# A nanobody against a Holliday junction resolvase

The target is a Holliday junction resolvase from Bacillota: MVEFTIHGELPNLNEIIAVSKKHWSSYSRMKKTYTHLVKLHARNLPKIEQADFEITWYCKDRRQDKDNVIAGQKFIFDGLVDAGVLINDGWSQIGDIKHTFEVDKKNPRVEVRIEEVS

The starting binder is a nanobody (VHH): QVQLVESGGGSVQAGGSLRLSCAASGNVEDIFAMGWFRQGPGKEREGVASIIPALDKTYYTDSVKGRFTISQDNAKNTIYLQMNSLKPEDTAMYFCAGRSLNYYDLLNPSDYDYWGRGTQVTVSS

Computed backbone of the complex, before any changes:
Amino acid sequence: MVEFTIHGELPNLNEIIAVSKKHWSSYSRMKKTYTHLVKLHARNLPKIEQADFEITWYCKDRRQDKDNVIAGQKFIFDGLVDAGVLINDGWSQIGDIKHTFEVDKKNPRVEVRIEEVS
Amino acid sequence: QVQLVESGGGSVQAGGSLRLSCAASGNVEDIFAMGWFRQGPGKEREGVASIIPALDKTYYTDSVKGRFTISQDNAKNTIYLQMNSLKPEDTAMYFCAGRSLNYYDLLNPSDYDYWGRGTQVTVSS
């Protein structure tokens, strides 16, 4: 079992859509920025061939719907691939994904628990 | 390594305007967010305005809302602080700062990794 924490919030679905509508390169910049952020938090993780994932979202409040929040998982998997933790984000590498939600106004964050499947 | 260089400070009468610039160089891909911070005489450094360049998303401390505007020029890796309707209490050393991680409070100086030397802003009554 391996885990890491991404401090702060990841973009939600509404933010992704809004950025995508501005300019063709705006989403590319967002993706690159947040992929790099996740890579930095994952830099010391071992290579994993296949895993189940538990992602706990510590939101600052309850104003965003849960389905909006979980869109941010895209950057988690992109970052794990870019860090070399996963070879890619396909069906062979990513098993089950569980999302859990908590509120922590003072310390919003995303905790990722990775359970390797062998 | 990231280097930050401020410019645009100076003296101005109350009600006047100044524009600060901060150019980033080096490993600028490590910068998630940038911001302006200030420190008045005998005071602790406080956040003024910050920006997440990738989202063009801005944040302001309450005392400067409506008066100050942070903006960016991505091609030059530069942020700006347009300061209008300046007051004597805005007198401070102004610092540009950058950070690589996404913490909750983008106006908290403790969470910033890269700092410029600062530029003095003096507002006389």

Numbering runs sequentially along each chain, without an antibody scheme. All structures and outcomes here are computed predictions, untested by experiment.

## The site

The site combines a helical face, including target Met30, Thr33, Tyr34 and Leu37, with a strand at His7 and nearby loops. The binder's Phe32 (CDR1), Ala54 and Leu55 (CDR2) rest on that face. Around them, binder Asp30 hydrogen-bonds to target His36, Lys57 pairs with Glu15, and framework Asn74 hydrogen-bonds to Arg29. CDR3 reaches target Leu40, His41, His7 and Pro108.

Each step mutates the working design, the best so far, and is judged against it.

## The helical face and the strand

Step 1 makes two changes to the binder, L55I/L101W, and the predicted outcome for binding is a decline. Binder Leu55 lies against target Met30 and Tyr34, and Leu101 against Leu40 and His41. The variant cannot be placed reliably. Isoleucine's branching near the backbone or tryptophan's bulk may spoil the fit, but the two are not separated.

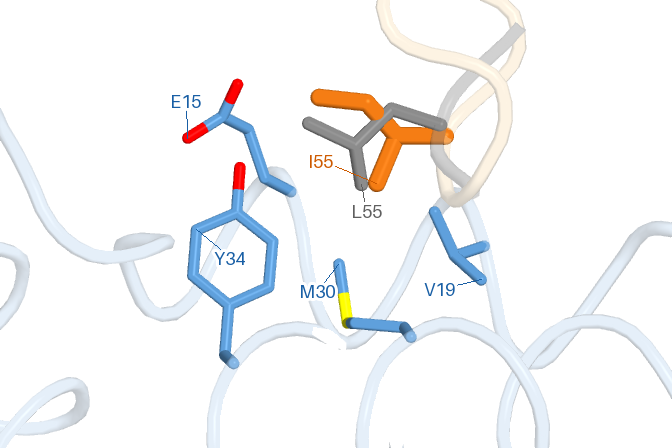
L55I beside target Glu15, Val19, Met30 and Tyr34, with the old side chain gray, the new one orange and target residues blue. Each close-up shows one of several predicted models, with close polar atoms joined by dashes; the description keeps to bonds found in a majority of the models.

In step 2, the Y103R variant is, by the model's reckoning, a weaker binder than the working design. Binder Tyr103, in CDR3, packs against target His7, whereas the arginine variant finds no dependable position. A flexible, charged chain is probably a poor substitute for a flat ring beside histidine.

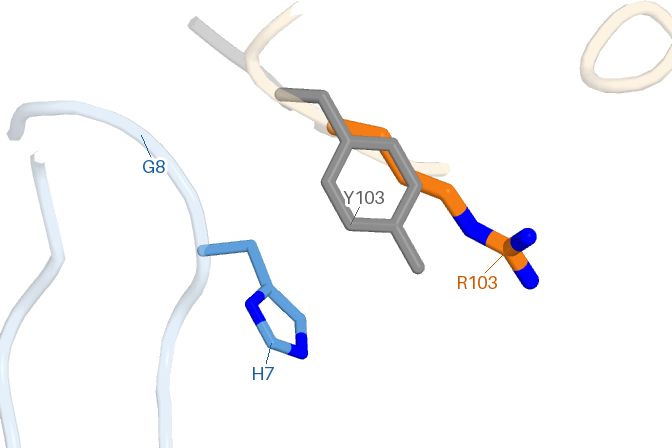
Y103R with target His7 and Gly8.

Step 3 concerns N102Y, and predicted binding worsens. Binder Asn102 only grazes target His7, yet with tyrosine the arrangement of the complex becomes uncertain. There may be too little room for a large ring along this part of the target.

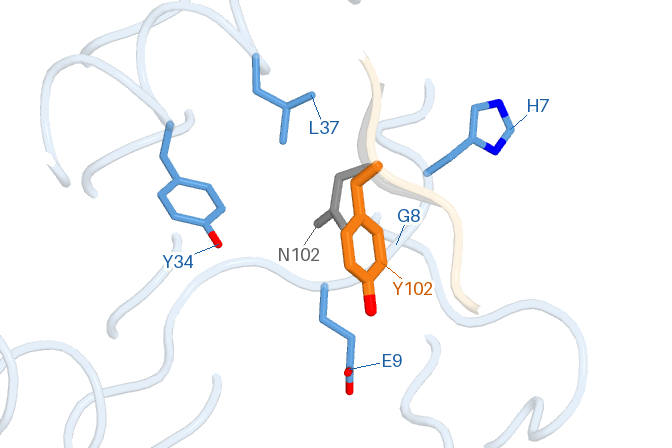
N102Y with target His7, Gly8, Glu9, Tyr34 and Leu37.

## The CDR1 rim and the CDR3 loop

Step 4, E29D/N108D, is predicted to be about neutral for affinity. Binder Glu29 only brushes target His36, while the shorter Asp29 forms a salt bridge with Lys32 and a backbone hydrogen bond to His36. Binder position 108 makes no lasting contact in either form, and Leu55 loses target Met30. That loss may offset the gains, and the starting design stays.

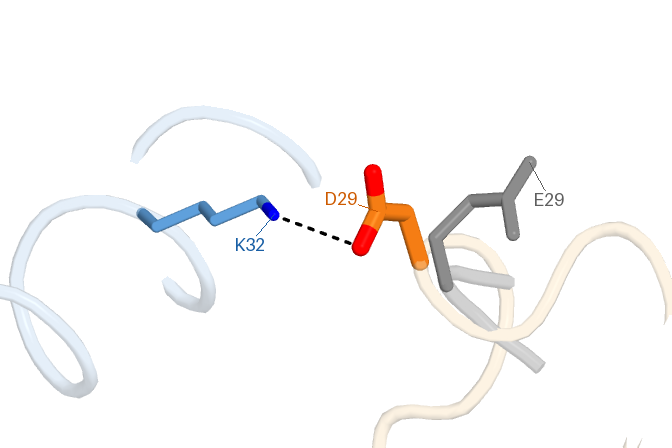
E29D with target Lys32.

Step 5 introduces A54S/Y103L, and the computed result is a decline in binding. Binder Ala54 sits on target Thr33 and Tyr103 on His7, but the variant has no trustworthy placement. A hydroxyl added at a nonpolar contact could be costly, as could the lost ring.

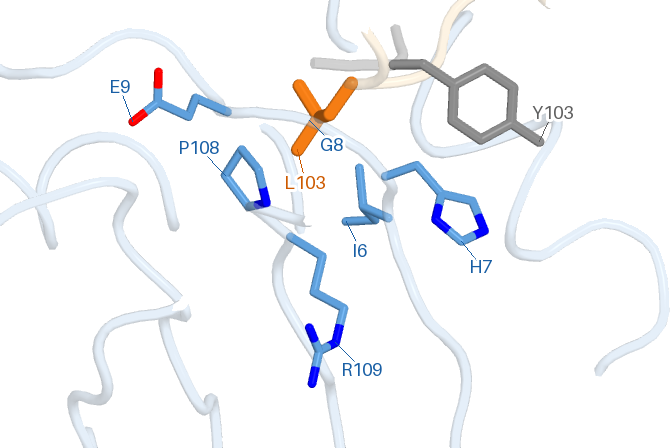
Y103L laid onto the earlier design's pose, with target Ile6, His7, Gly8, Glu9, Pro108 and Arg109.

In step 6, the model rates L106F a stronger binder, and it becomes the working design. Neither leucine nor phenylalanine at this CDR3 position keeps contact with the target, so contacts do not explain the gain. The larger ring might support the loop from within the nanobody.

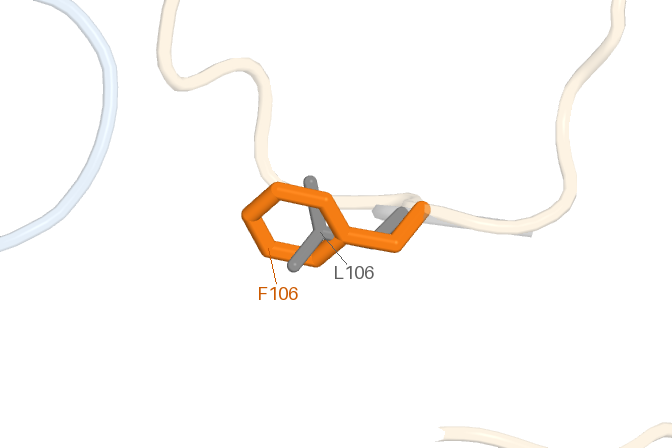
L106F, with no target residue close enough to be drawn.

With E29D/D30Y in step 7, modelled binding worsens. Binder Asp29 again pairs with target Lys32, but Tyr30 merely packs against His36, where Asp30 makes a hydrogen bond. Binder Phe32 loses target Leu37, and Asn102 exchanges its backbone bond with Gly8 for a bond to the His7 backbone. Gains for binder Ala54 on Met30 and Asn74 on Arg29 do not rescue the variant. Since E29D is tolerated in step 4, D30Y is the likelier cause.

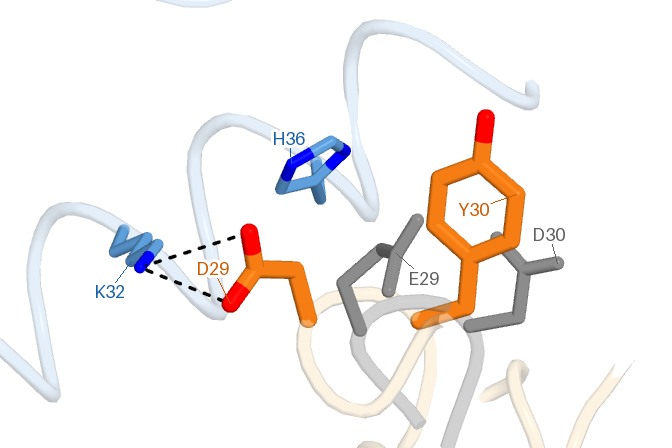
E29D/D30Y with target Lys32 and His36.

Step 8 applies Y103R to the design carrying Phe106, and it is predicted to reduce affinity sharply. The tyrosine's packing on target His7 again gives way to an uncertain complex. Whatever Phe106 contributes, it does not appear to make the ring dispensable.

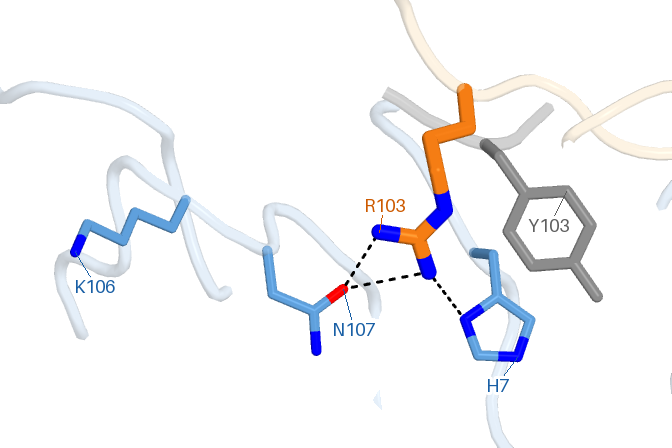
Y103R with target His7, Lys106 and Asn107.

## The charged border and His7

Step 9 changes the binder by P53D/Y103L, and the expected outcome for binding is a decline. Binder Pro53, in CDR2, hardly reaches target Arg29, whereas Asp53 packs against it and forms a salt bridge. Leu103 still touches His7. These contacts look favorable and leave the decline unexplained, though losing proline's rigidity or tyrosine's ring could outweigh the new charge pair.

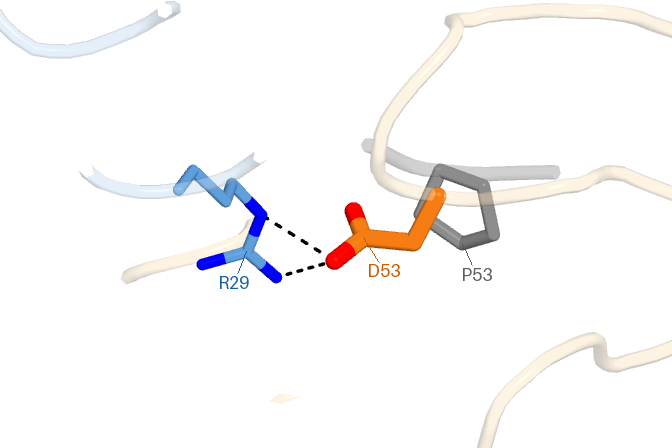
P53D with target Arg29.

In step 10, E29D/D111L is computed to bind more strongly, and both mutations are carried forward. Binder Asp29 makes its salt bridge with target Lys32 and its backbone bond to His36. Position 111, in CDR3, has no persistent contact before or after. Binder Tyr103 gains a hydrogen bond to His7, while Asn102 loses its backbone bond with Gly8 and Tyr104 leaves Pro108. E29D has now accompanied three different outcomes, so its salt bridge alone cannot account for the gain. Leu111 may help by resettling CDR3, but is not tested alone.

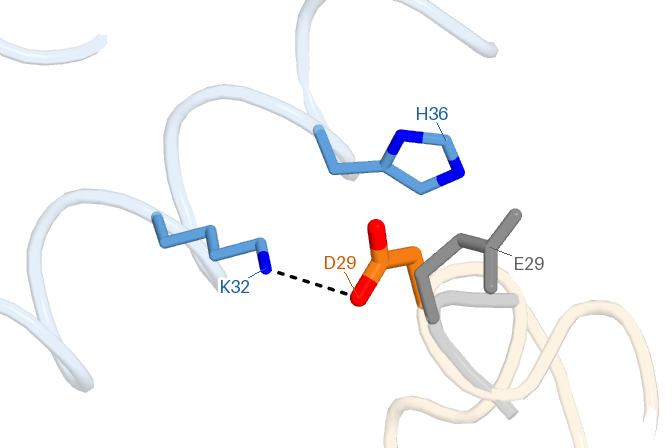
E29D with target Lys32 and His36.

## The patch around Tyr34 and its neighboring loops

Step 11 brings F32M/L55N, and predicted binding worsens greatly. Binder Phe32 covers target Thr33, Tyr34 and Leu37, and Leu55 also leans on Tyr34. With both replaced, the model cannot settle on a complex. Flexible methionine and polar asparagine plausibly cover this hydrophobic patch poorly, though their shares of the loss are unknown.

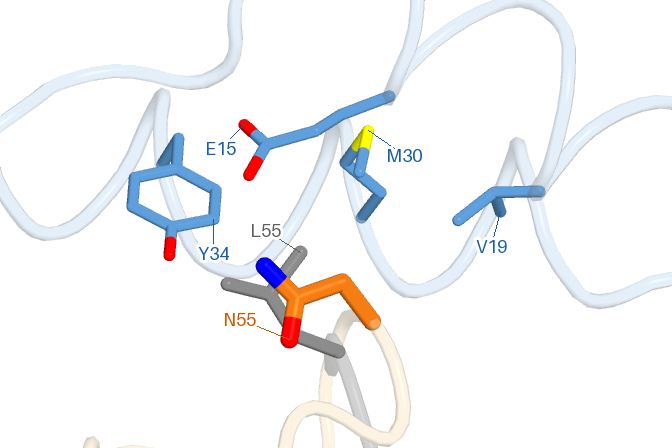
L55N with target Glu15, Val19, Met30 and Tyr34.

In step 12, Y103R is predicted to lower the affinity of the current working design. Tyr103 both packs against and hydrogen-bonds to target His7, while Arg103 scarcely meets it. Binder Asn102 regains its backbone bond with Gly8 but stops packing there, and Leu101 loses His41. Arginine has now lost in three backgrounds, which suggests that His7 is better served by the aromatic ring.

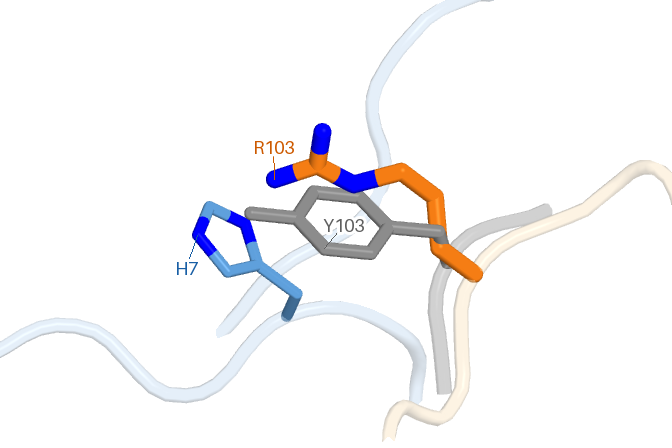
Y103R with target His7.

Step 13 makes the changes F32L/Y104P, and the predicted outcome is improved binding, so both enter the working design. Binder Leu32 keeps target Tyr34 but gives up Thr33 and Leu37. Pro104 rests on target Pro108, which Tyr104 no longer holds. Binder Ala54 gains Met30 and Leu55 gains Pro11 and Met30, while Leu101 loses His41 and Asn102 its packing on Gly8. The smaller leucine may let CDR2 sit closer, and proline may stiffen CDR3, but the credit belongs to the pair.

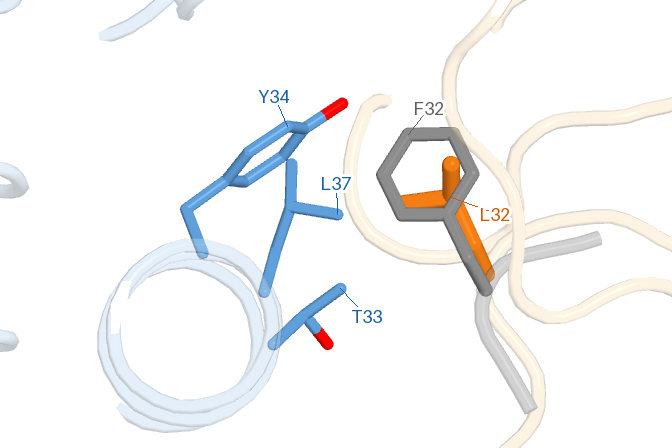
F32L with target Thr33, Tyr34 and Leu37.

In step 14, the model judges D29H/L55S a far weaker binder. Binder Asp29 pairs with target Lys32, and Leu55 spans Pro11, Met30 and Tyr34, while the variant has no reliable placement. Histidine removes the negative charge and serine most of the hydrophobic surface, so either loss could matter.

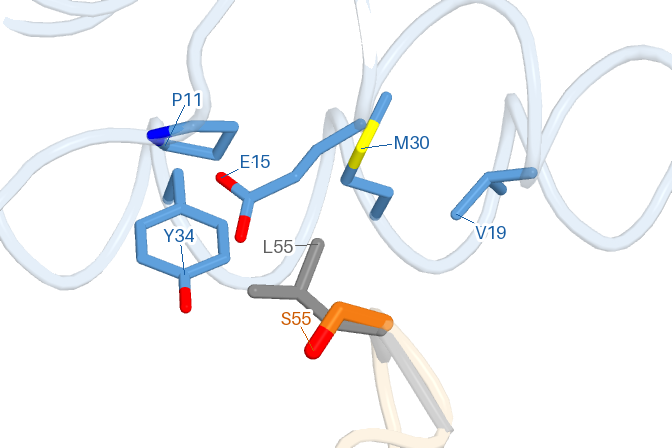
L55S laid onto the earlier design's pose, with target Pro11, Glu15, Val19, Met30 and Tyr34.

With S100A/N102G in step 15, computed binding worsens markedly. Binder position 100 stays marginal, skimming target Leu37 and, as alanine, Leu40 too. Asn102 hydrogen-bonds to the backbone of His7 and Glu9 and packs on Leu37, whereas Gly102 makes only glancing contacts. Binder Tyr103 also loses its hydrogen bond to His7, although Asp29 adds packing on Lys32. Removing the asparagine probably unfastens CDR3, but that mutation is not isolated.

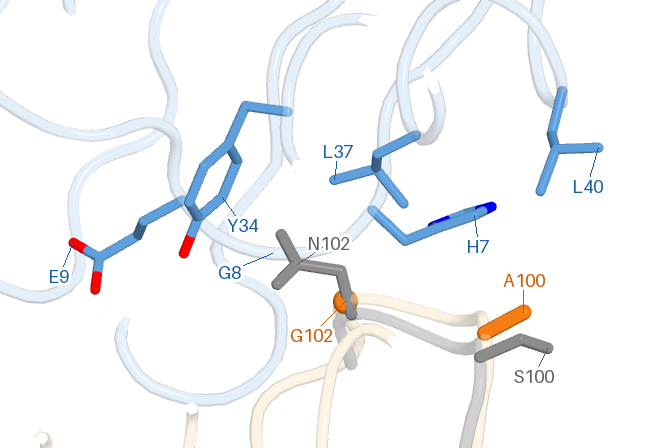
S100A/N102G with target His7, Gly8, Glu9, Tyr34, Leu37 and Leu40.

## The whole interface

The best design overall comes from step 13 and carries E29D/F32L/Y104P/L106F/D111L: QVQLVESGGGSVQAGGSLRLSCAASGNVDDILAMGWFRQGPGKEREGVASIIPALDKTYYTDSVKGRFTISQDNAKNTIYLQMNSLKPEDTAMYFCAGRSLNYPDFLNPSLYDYWGRGTQVTVSS

It is predicted to bind far better than the starting design, with moderate confidence in the modelled interface.

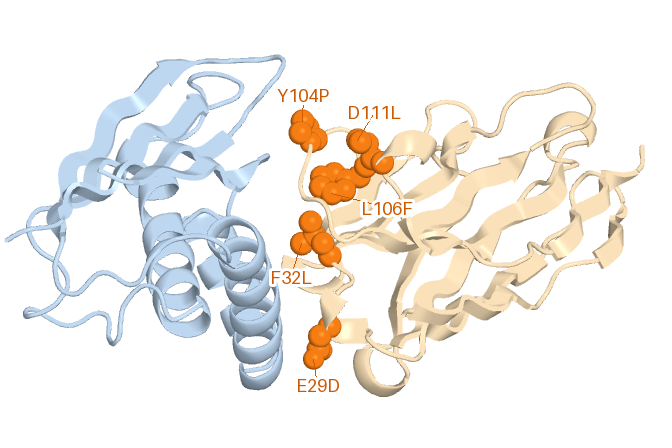
The final complex, with the target pale blue, the binder pale orange and side chains that differ from the start as orange spheres.

On the helical face, the predictions favor compact hydrophobic side chains: binder Leu32 on target Tyr34, Ala54 on Met30 and Thr33, and Leu55 across Pro11, Met30 and Tyr34. Every variant replacing Leu55 loses, although each carries a second mutation.

Along the strand, they favor a small polar side chain and a hydrogen-bonding ring. Binder Asn102 bonds to the target backbone at His7 and Glu9, and Tyr103 engages His7, with Pro104 beside them on target Pro108.

At the border, the favored design offers complementary polar partners: binder Asp29 for target Lys32, Asp30 for His36, Asp56 for Lys22, Lys57 for Glu15 and Asn74 for Arg29. It also keeps hydrophobic Phe106 and Leu111, which make no steady target contact.

The predictions argue most clearly against arginine at binder position 103 and tyrosine at 102. With less certainty, they disfavor polar residues at 55, leucine at 103, glycine at 102 and tyrosine at 30. An added salt bridge does not by itself make a better predicted binder.